Walking a nanobody across the strand and helices of a ribosomal protein

A lysine on a strand, with a phenylalanine just before it in the chain and an isoleucine just after, is the residue to keep in view on this target. It offers a positive charge, its neighbors offer greasy surface, and the strand's backbone can hydrogen-bond with a binder's loop. The target is an L7Ae/L30e/S12e/Gadd45 family ribosomal protein from Bacillota, and the binder is a nanobody. Everything below, structures and outcomes alike, is what a prediction model expects, not a measurement, and real binding may differ.

Target sequence: MVNKIYSMIGIANRAGYLKVGETACVNAIKKNKAKIVLIADDASFNTKKKFVNMCNSKNIAFKIFGKKDEIGYSIGKSSISILAVCNNEFLNGFLKLFDGVSPENN

Starting nanobody sequence: QVQLQESGGGLVQAGGSLRLSCAASGSSFPFYPAGWYRQAPGKEREFVATIVFGGRTNYADSVKGRFTISRDNAKNTVYLQMNSLKPEDTAVYYCAVTSFYLPLDRGNADYWGQGTQVTVSS

In silico complex, binder last:
């Protein structure tokens, strides 16, 4: 099932505001370009630990949600554990979606 | 999805101690910051303490030195040890977790417990 979060990931990718995969996300975090980091819920414990620690250290927002395959599908790739959103308007868009999650997903 | 249940509240004399517990559900709970907030009658809910995945803590000035937040990720539980209690600490205490990381002291929590009453008598 496609939801509004996966659709926004696709839009942010087409607009050029995503860094995709571990190496690109590490660089975006270190250079303070990442505004929010999106982590697949089925990412490995070590992947979650690494990026959560980096985000905590840099005071960068993060969200753990979804599945690697669905995140990858939203941007035309196979399986993606980690994304960085590098734009303030898209950051605000994602925060509204996370705060406004509808009960239709009961 | 995270469900939160507080316990450990009650009536205590000034100078006394209480330990609040917050049982959480959810497989990603250990990775999110967790915190405690409180609300006295007629007042806005206020920040008390937070703890992040790596163990770093932050406290409101009014409770520093008296309150200690901790967590046991194996039990999915967050604690608030409250010592040297004052009548001003009387409030409903809420456990809170965000489904995304921002400092909890900015009011960004997504999941809230039902609250537990703490009453400190003089």
């Amino acid at each position: 099932m496609v939801n509004k979060i996966y659709s926004m990931i696709g839009i942010a990718n087409r607009a050029g505001y995503l860094k995709v995969g571990e190496t690109a996300c590490v660089n975006a975090i270190k250079k303070n370009k990442a505004k929010i980091v999106l982590i697949a819920d089925d990412a490995s414990f070590n992947t979650k630990k690494k990026f959560v620690n980096m985000c905590n250290s840099k005071n960068i927002a993060f969200k753990i949600f979804g599945k690697k395959d669905e995140i990858g599908y939203s941007i035309g790739k196979s399986s993606i554990s980690i994304l960085a959103v590098c734009n303030n308007e898209f950051l605000n868009g994602f925060l509204k979606l996370f705060d406004g999650v509808s009960p239709e997903n009961n | 999805q995270v469900q939160l249940q507080e316990s450990g509240g009650g009536l205590v004399q000034a100078g006394g101690s209480l330990r609040l517990s917050c049982a959480a559900s959810g497989s990603s709970f250990p990775f999110y910051p967790a915190g405690w907030y409180r609300q006295a009658p007629g007042k806005e809910r206020e920040f008390v303490a937070t703890i992040v995945f790596g163990g770093r803590t932050n406290y409101a000035d009014s409770v520093k030195g008296r309150f200690t937040i901790s967590r046991d990720n194996a039990k999915n539980t967050v604690y608030l040890q409250m010592n040297s209690l004052k009548p001003e600490d009387t409030a409903v205490y809420y456990c809170a977790v965000t489904s995304f990381y921002l400092p909890l002291d900015r009011g960004n929590a997504d999941y809230w417990g039902q609250g537990t009453q703490v009453t400190v008598s003089s």

Residues are numbered sequentially along each chain as shown, not by an antibody scheme. The lysine is target K63, between F62 and I64. Nearby lie a helix carrying F45, K48, K49, V52, N53 and N56, a loop with N59, I60 and A61, and a patch formed by L95, F98 and D99. In the starting model, CDR1 of the binder lies over the first helix and the strand, with F31 against F45, K48, K49, V52 and I64. In CDR2, binder F53 rests on target K49, V52 and N53. CDR3 runs along the strand: binder S99 hydrogen-bonds to K63, F100 covers K63, L95, F98 and D99, and Y101 pairs with F62 through the backbone. This is the first template.

1. The first design carries one replacement in CDR1, F31M. In the template, F31 lies against target F45, K48, K49, V52 and I64, a mix of greasy surface and lysine chains. With F31M, the binder is predicted to hold the target less firmly, so F31 stays. The model finds no placement it trusts for M31. One plausible reason is that methionine lacks the flat aromatic face that phenylalanine can lay over lysine chains.

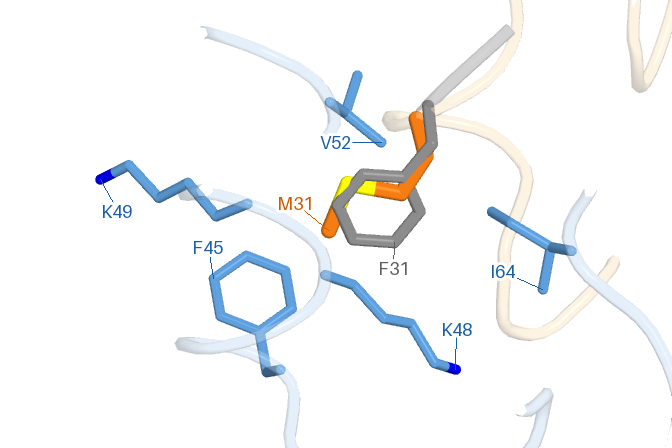
F31M in close-up, with the old side chain in gray, the new one in orange and target residues F45, K48, K49, V52 and I64 in blue. Only one of the repeated predictions is pictured each time, with dashes for its possible hydrogen bonds; the text counts only contacts that most of the models share.

2. This design combines S28K, Y32D and S99W. Binder S28 hydrogen-bonds to target D41 and touches I64; Y32 leans on F62 and I64 and hydrogen-bonds to the backbone of I64; S99 hydrogen-bonds to K63 through both side chain and backbone. Once S28K, Y32D and S99W are introduced, the binder becomes a much weaker one by prediction, and the template is unchanged. None of the new side chains is placed reliably. Exchanging tyrosine for a small charged aspartate probably gives up greasy contact with the strand, but the three effects cannot be separated.

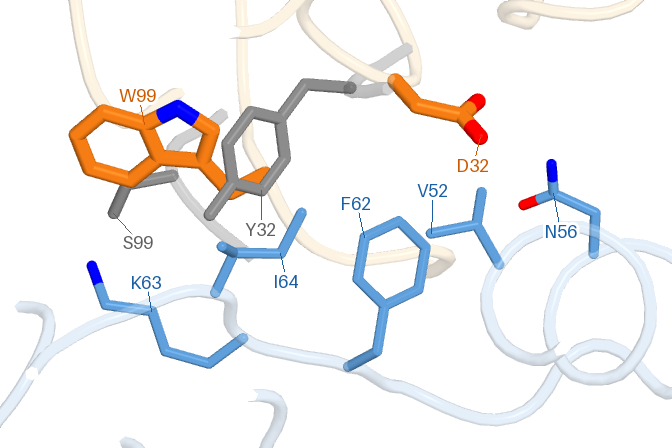
S99W and Y32D, with the variant laid onto the earlier design's pose near target V52, N56, F62, K63 and I64.

3. Here CDR1 changes at three places: S28K, F31W and Y32A. The old residues are the ones already met: S28 at target D41 and I64, F31 over the helix, and Y32 on F62 and I64. Against the template, the S28K, F31W, Y32A variant loses on predicted affinity, and it is not carried forward. Again the model commits to no position for the new residues. Alanine is too small to replace tyrosine's contacts, which may account for part of the loss; what the larger tryptophan does on its own remains unknown.

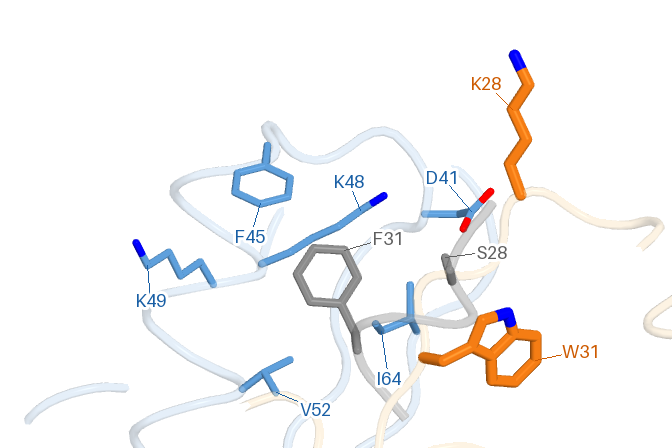
F31W and S28K, with the variant laid onto the earlier design's pose near target D41, F45, K48, K49, V52 and I64.

4. The next design pairs Y32R in CDR1 with G54D in CDR2. Y32 has the strand contacts described above, while G54 only grazes target N56. For this binder, Y32R with G54D is expected to hinder binding, so both original residues remain. Neither new side chain has a dependable position. Arginine brings a positive charge close to target K63, and that repulsion may contribute, though G54D could share the blame.

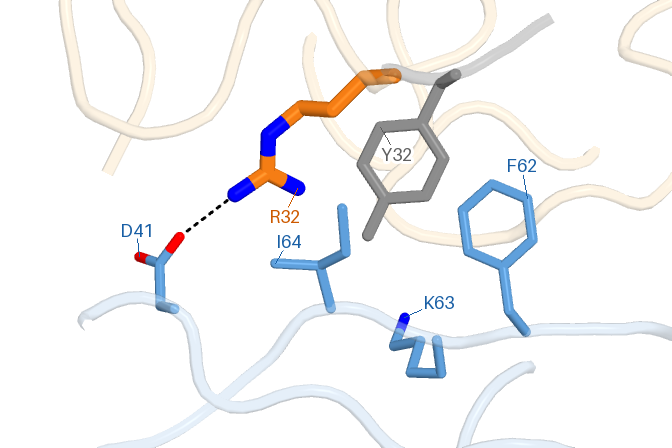
Y32R in close-up, with target residues D41, F62, K63 and I64.

5. This design makes four replacements: F53R and G54Q in CDR2, F100L and N108P in CDR3. Binder F53 rests on target K49, V52 and N53; G54 grazes N56; F100 covers K63, L95, F98 and D99; N108 has no lasting contact. Mutant F53R, G54Q, F100L, N108P; the target binding is predicted to be enhanced, and all four replacements enter the template. Binder R53 now hydrogen-bonds to target N53 and lies along V52, despite sitting near the like-charged K49. Q54 settles against N53 and N56, L100 keeps K63 and F98, and P108 just brushes D99. Polar side chains probably suit the asparagines of this helix, but the gain belongs to the group.

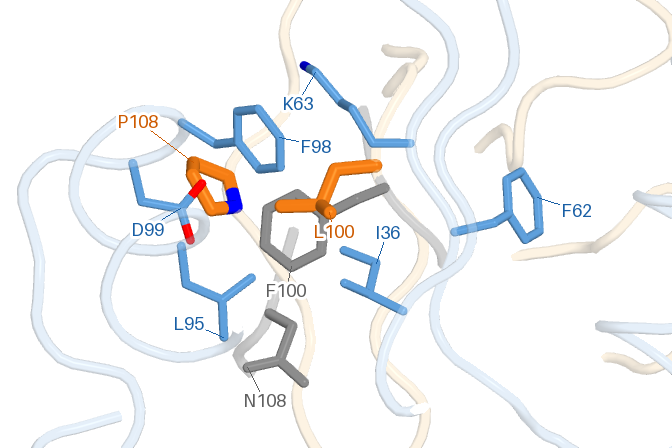
F100L and N108P in close-up, with target residues I36, F62, K63, L95, F98 and D99.

6. A single replacement follows, T98S, at the start of CDR3. T98 has no steady contact with the target. With T98S, the binder is predicted to hold the target more firmly, and S98 joins the template. Yet S98 touches nothing steadily either, and binder P33 even loses its contact with target F62. The contacts do not explain this improvement.

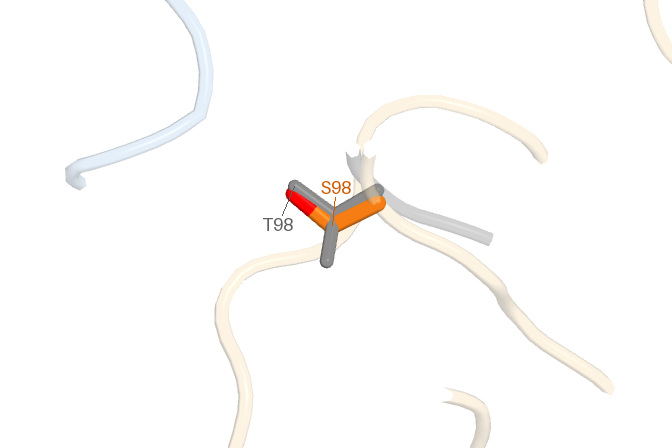
T98S in close-up, where no target residue is close enough to be drawn.

7. F31M returns, now on the updated template. F31 still lies against target F45, K48, K49 and V52, but no longer reaches I64. Once F31M is introduced, the binder becomes a weaker one in the model's estimate, and F31 stays. This time M31 is clearly placed: it keeps all of F31's contacts and adds I64, while binder P103 lets go of target I60. Since the local contacts look sound, the loss may again reflect the missing aromatic ring, but that is only a guess.

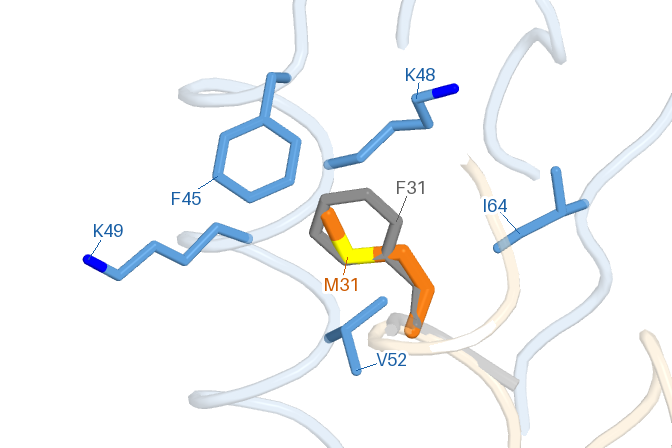
F31M in close-up on the updated template, with target residues F45, K48, K49, V52 and I64.

8. This design replaces an acidic residue late in CDR3, D110L. D110 only skims target K63 in the template. Against the template, the D110L variant loses on predicted affinity by a wide margin, so D110 is kept. L110 gets no position the model stands behind. Leucine cannot offer K63 the opposite charge that aspartate does, a likely part of the cost, although so slight a contact hardly accounts for so large a drop.

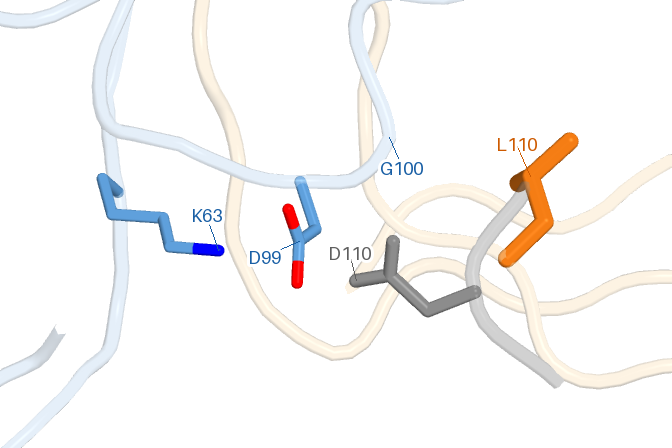
D110L, with the variant laid onto the earlier design's pose near target K63, D99 and G100.

9. The replacement here is S99F in CDR3. S99 hydrogen-bonds to target K63, pairs backbone to backbone with I64, and rests against I64. For this binder, S99F is predicted to hinder binding severely, and S99 remains. The new ring is not reliably placed. A large aromatic side chain where a small serine sat may crowd the loop off the strand.

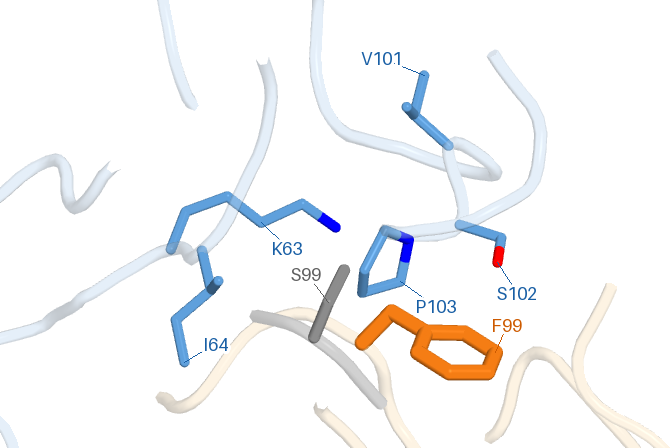
S99F in close-up, with target residues K63, I64, V101, S102 and P103.

10. Four replacements come together: S28L, V52H, S99D and P103Y. Binder S28 hydrogen-bonds to target D41 and K48, V52 touches N56, S99 holds K63 and I64, and P103 rests on N59, I60 and A61. Mutant S28L, V52H, S99D, P103Y; the target binding is predicted to be greatly diminished, and the template stands. All four new residues lack a trustworthy position. Leucine cannot make the hydrogen bonds of S28, one likely cost among several that this design cannot disentangle.

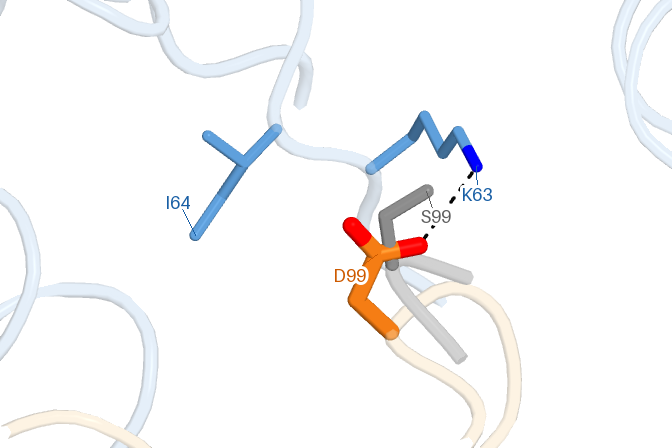
S99D in close-up, with target residues K63 and I64.

11. This design joins F31M to S99L. F31 still covers target F45, K48, K49 and V52, and S99 still bonds with K63 and I64. With F31M and S99L, the binder is predicted to hold the target far less firmly, and neither is kept. The model trusts no position for either side chain. Leucine cannot replace serine's side-chain hydrogen bond to K63, which may be part of the problem.

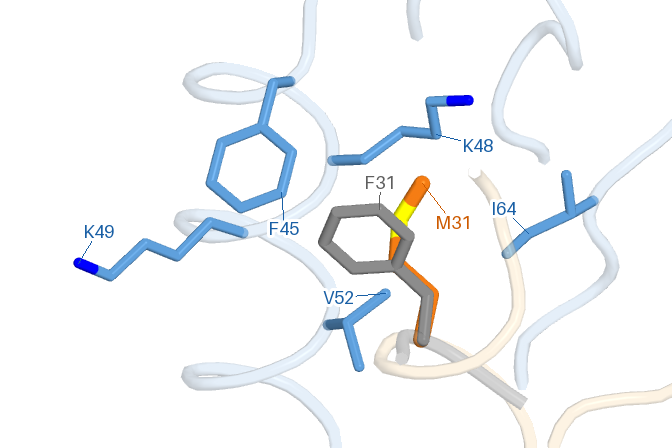
F31M, with the variant laid onto the earlier design's pose near target F45, K48, K49, V52 and I64.

12. CDR2 is next, with V52W and R56M. Binder V52 touches target N56, and R56 hydrogen-bonds to the backbone of N56 and to N59. Once V52W and R56M are introduced, the binder becomes a far weaker one by prediction, so V52 and R56 stay. Neither new residue keeps a steady contact, and binder R53 loses its hold on target V52 and N56. A new salt bridge between binder D110 and target K63 does not make up for this. Methionine cannot form arginine's hydrogen bonds, a probable contributor alongside the bulky tryptophan.

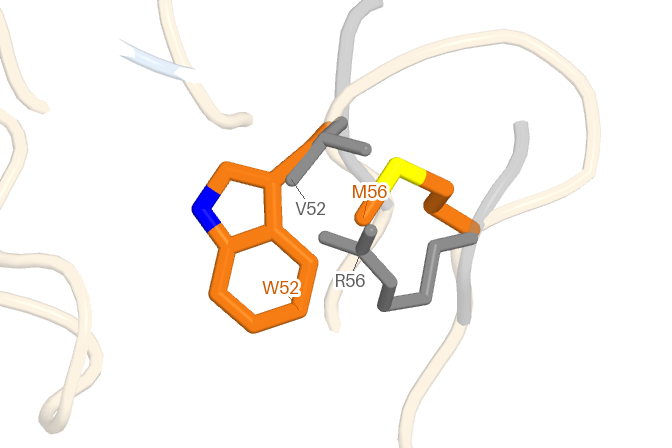
R56M and V52W, with the old binder laid onto the new pose and no target residue close enough to be drawn.

13. Position 99 is tested alone again, with S99E. S99 has the same bonds to target K63 and I64 as before. Against the template, the S99E variant loses heavily on predicted affinity, and S99 remains. E99 keeps only a hydrogen bond from its backbone to K63; the backbone pairing with I64 is gone. Binder S28 also loses D41 and K48, although Y32 regains F62 and the backbone of I64. Apparently a charge opposite to lysine's does not compensate for the lost pairing.

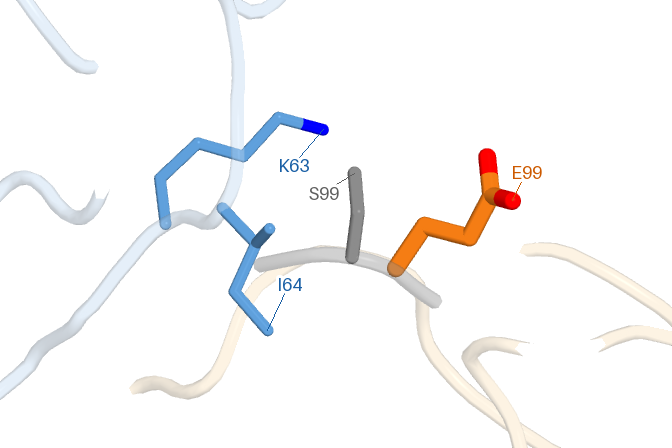
S99E in close-up, with target residues K63 and I64.

14. F31M appears once more, this time with L104G in CDR3. F31 has its usual place over the first helix, and L104 has no steady contact. For this binder, F31M with L104G is expected to help binding, and both enter the template. M31 covers target F45, K48, K49, V52 and I64, while the backbone of G104 hydrogen-bonds to N59. Binder Q54 also reaches S57, though P103 loses I60. F31M alone lost on this same template, so the partner matters; glycine, having no side chain, may let the loop come closer to N59.

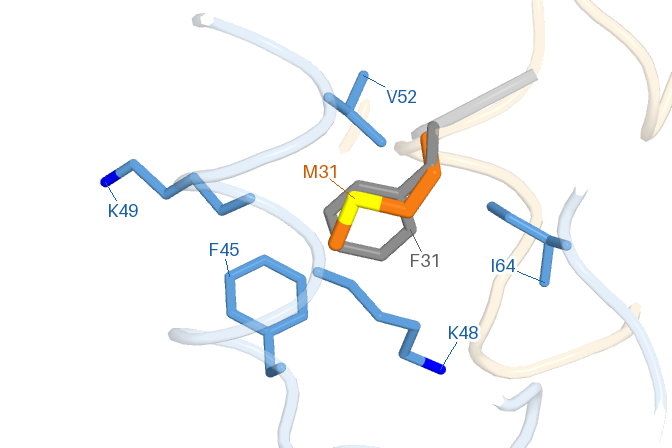
F31M in close-up from the design that also carries L104G, with target residues F45, K48, K49, V52 and I64.

15. Four replacements span CDR2 and CDR3: R53W, R56N, S99N and D110P. Binder R53 lies along target K49 and V52, R56 hydrogen-bonds to the backbone of N56, S99 bonds with K63 and I64, and D110 now forms a salt bridge with K63. Mutant R53W, R56N, S99N, D110P; the target binding is predicted to be sharply diminished, and none is carried forward. No new side chain is placed with confidence. Proline carries no charge, so the salt bridge to K63 must go, but its share of the loss is unknown.

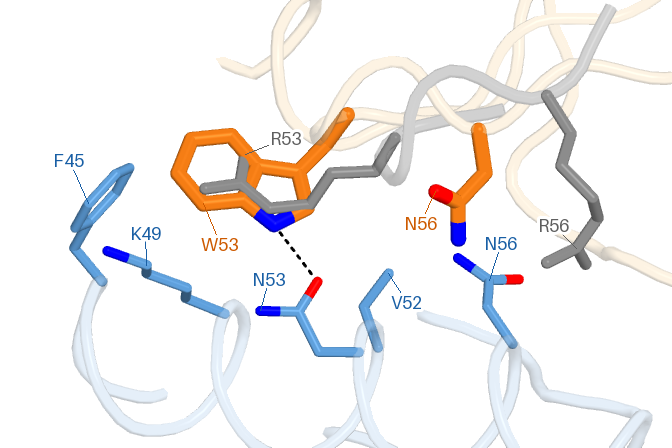
R53W and R56N in close-up, with target residues F45, K49, V52, N53 and N56.

16. A lone CDR1 replacement follows, S28D. S28 hydrogen-bonds to target D41 and K48. With S28D, the binder is predicted to hold the target about as firmly as before, so the template keeps S28. D28 forms a salt bridge with K48 but sits close to the like-charged D41. Attraction and repulsion may roughly cancel.

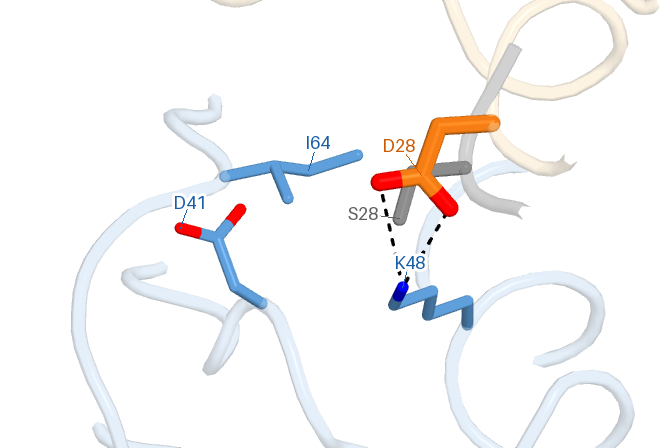
S28D in close-up, with target residues D41, K48 and I64.

17. S28D comes back together with S99L and D105G. S28 bonds with target D41 and K48, S99 with K63 and I64, and D105 has no steady contact. Once S28D, S99L and D105G are introduced, the binder becomes a tighter one by prediction, and all three join the template. D28 again bridges to K48 beside D41. L99 gives up K63 but keeps its backbone pairing with I64, and G105 touches nothing steadily. S28D alone was neutral, so it does not explain the gain by itself; S99L and D105G remain unseparated. Retaining the strand pairing probably helps leucine to be tolerated here.

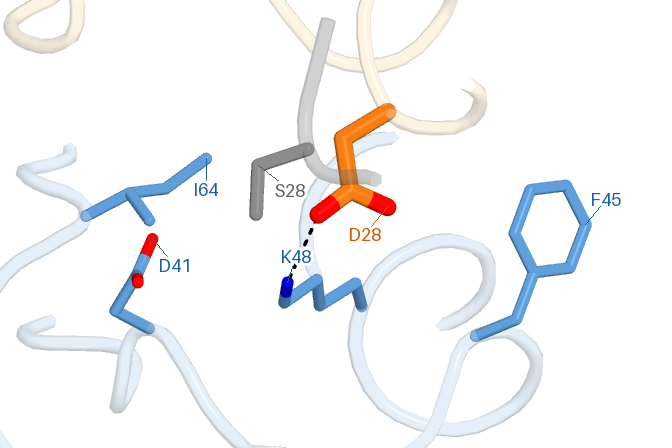
S28D in close-up from the design that also carries S99L and D105G, with target residues D41, F45, K48 and I64.

18. The last design makes one replacement in CDR3, L100D. L100 rests on target K63. Against the template, the L100D variant loses on predicted affinity by a large margin, and L100 stays. D100 has no position the model trusts. Though aspartate's charge is opposite to lysine's, it cannot supply leucine's greasy surface, which is probably what this spot needs.

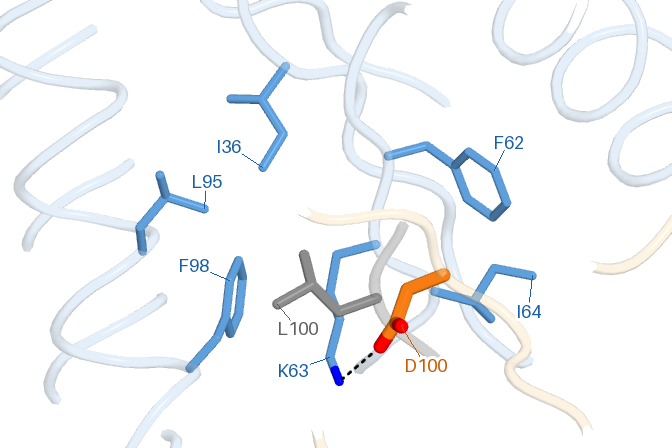
L100D in close-up, with target residues I36, F62, K63, I64, L95 and F98.

The overall best is therefore the design from paragraph 17, predicted to be a far stronger binder than the starting nanobody.

Final nanobody sequence: QVQLQESGGGLVQAGGSLRLSCAASGSDFPMYPAGWYRQAPGKEREFVATIVRQGRTNYADSVKGRFTISRDNAKNTVYLQMNSLKPEDTAVYYCAVSLLYLPGGRGPADYWGQGTQVTVSS

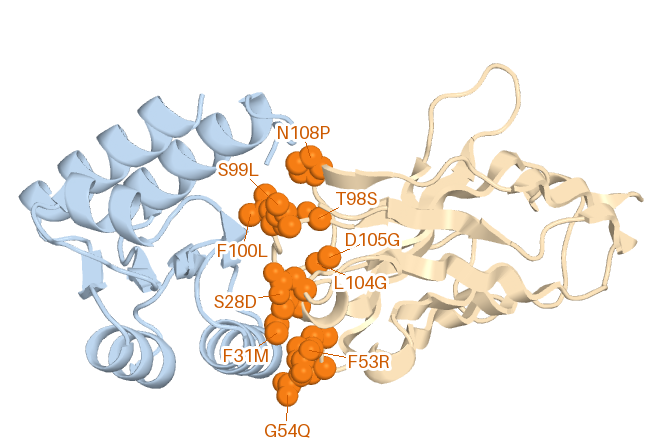
The whole final complex, with the target in pale blue, the binder in pale orange and the side chains that differ from the start as orange spheres.

What does this target want from a binder? The predictions favor a greasy residue at binder position 31, over target F45, K48, K49 and V52; phenylalanine serves, and methionine does so only alongside L104G. At position 28, serine and aspartate serve about equally well beside D41 and K48. Tyrosine at 32 looks worth keeping, since every design that replaced it lost, though never by that change alone.

In CDR2, the helix's asparagines seem to welcome polar, hydrogen-bonding side chains: arginine at 53, glutamine at 54 and arginine at 56. The evidence comes from grouped replacements, so each share is uncertain.

In CDR3, position 99 should keep its backbone pairing with I64. Phenylalanine and glutamate each cost a great deal there on their own, while leucine failed in one combination and succeeded in another. Position 100 favors a greasy side chain against K63, and aspartate there is best avoided. Y101, never varied, holds F62 and N59 throughout. Aspartate at 110 is worth keeping near K63, as leucine alone was costly. An opposite charge near that lysine is not enough by itself: the predictions favor it only where the loop can keep its grip on the strand.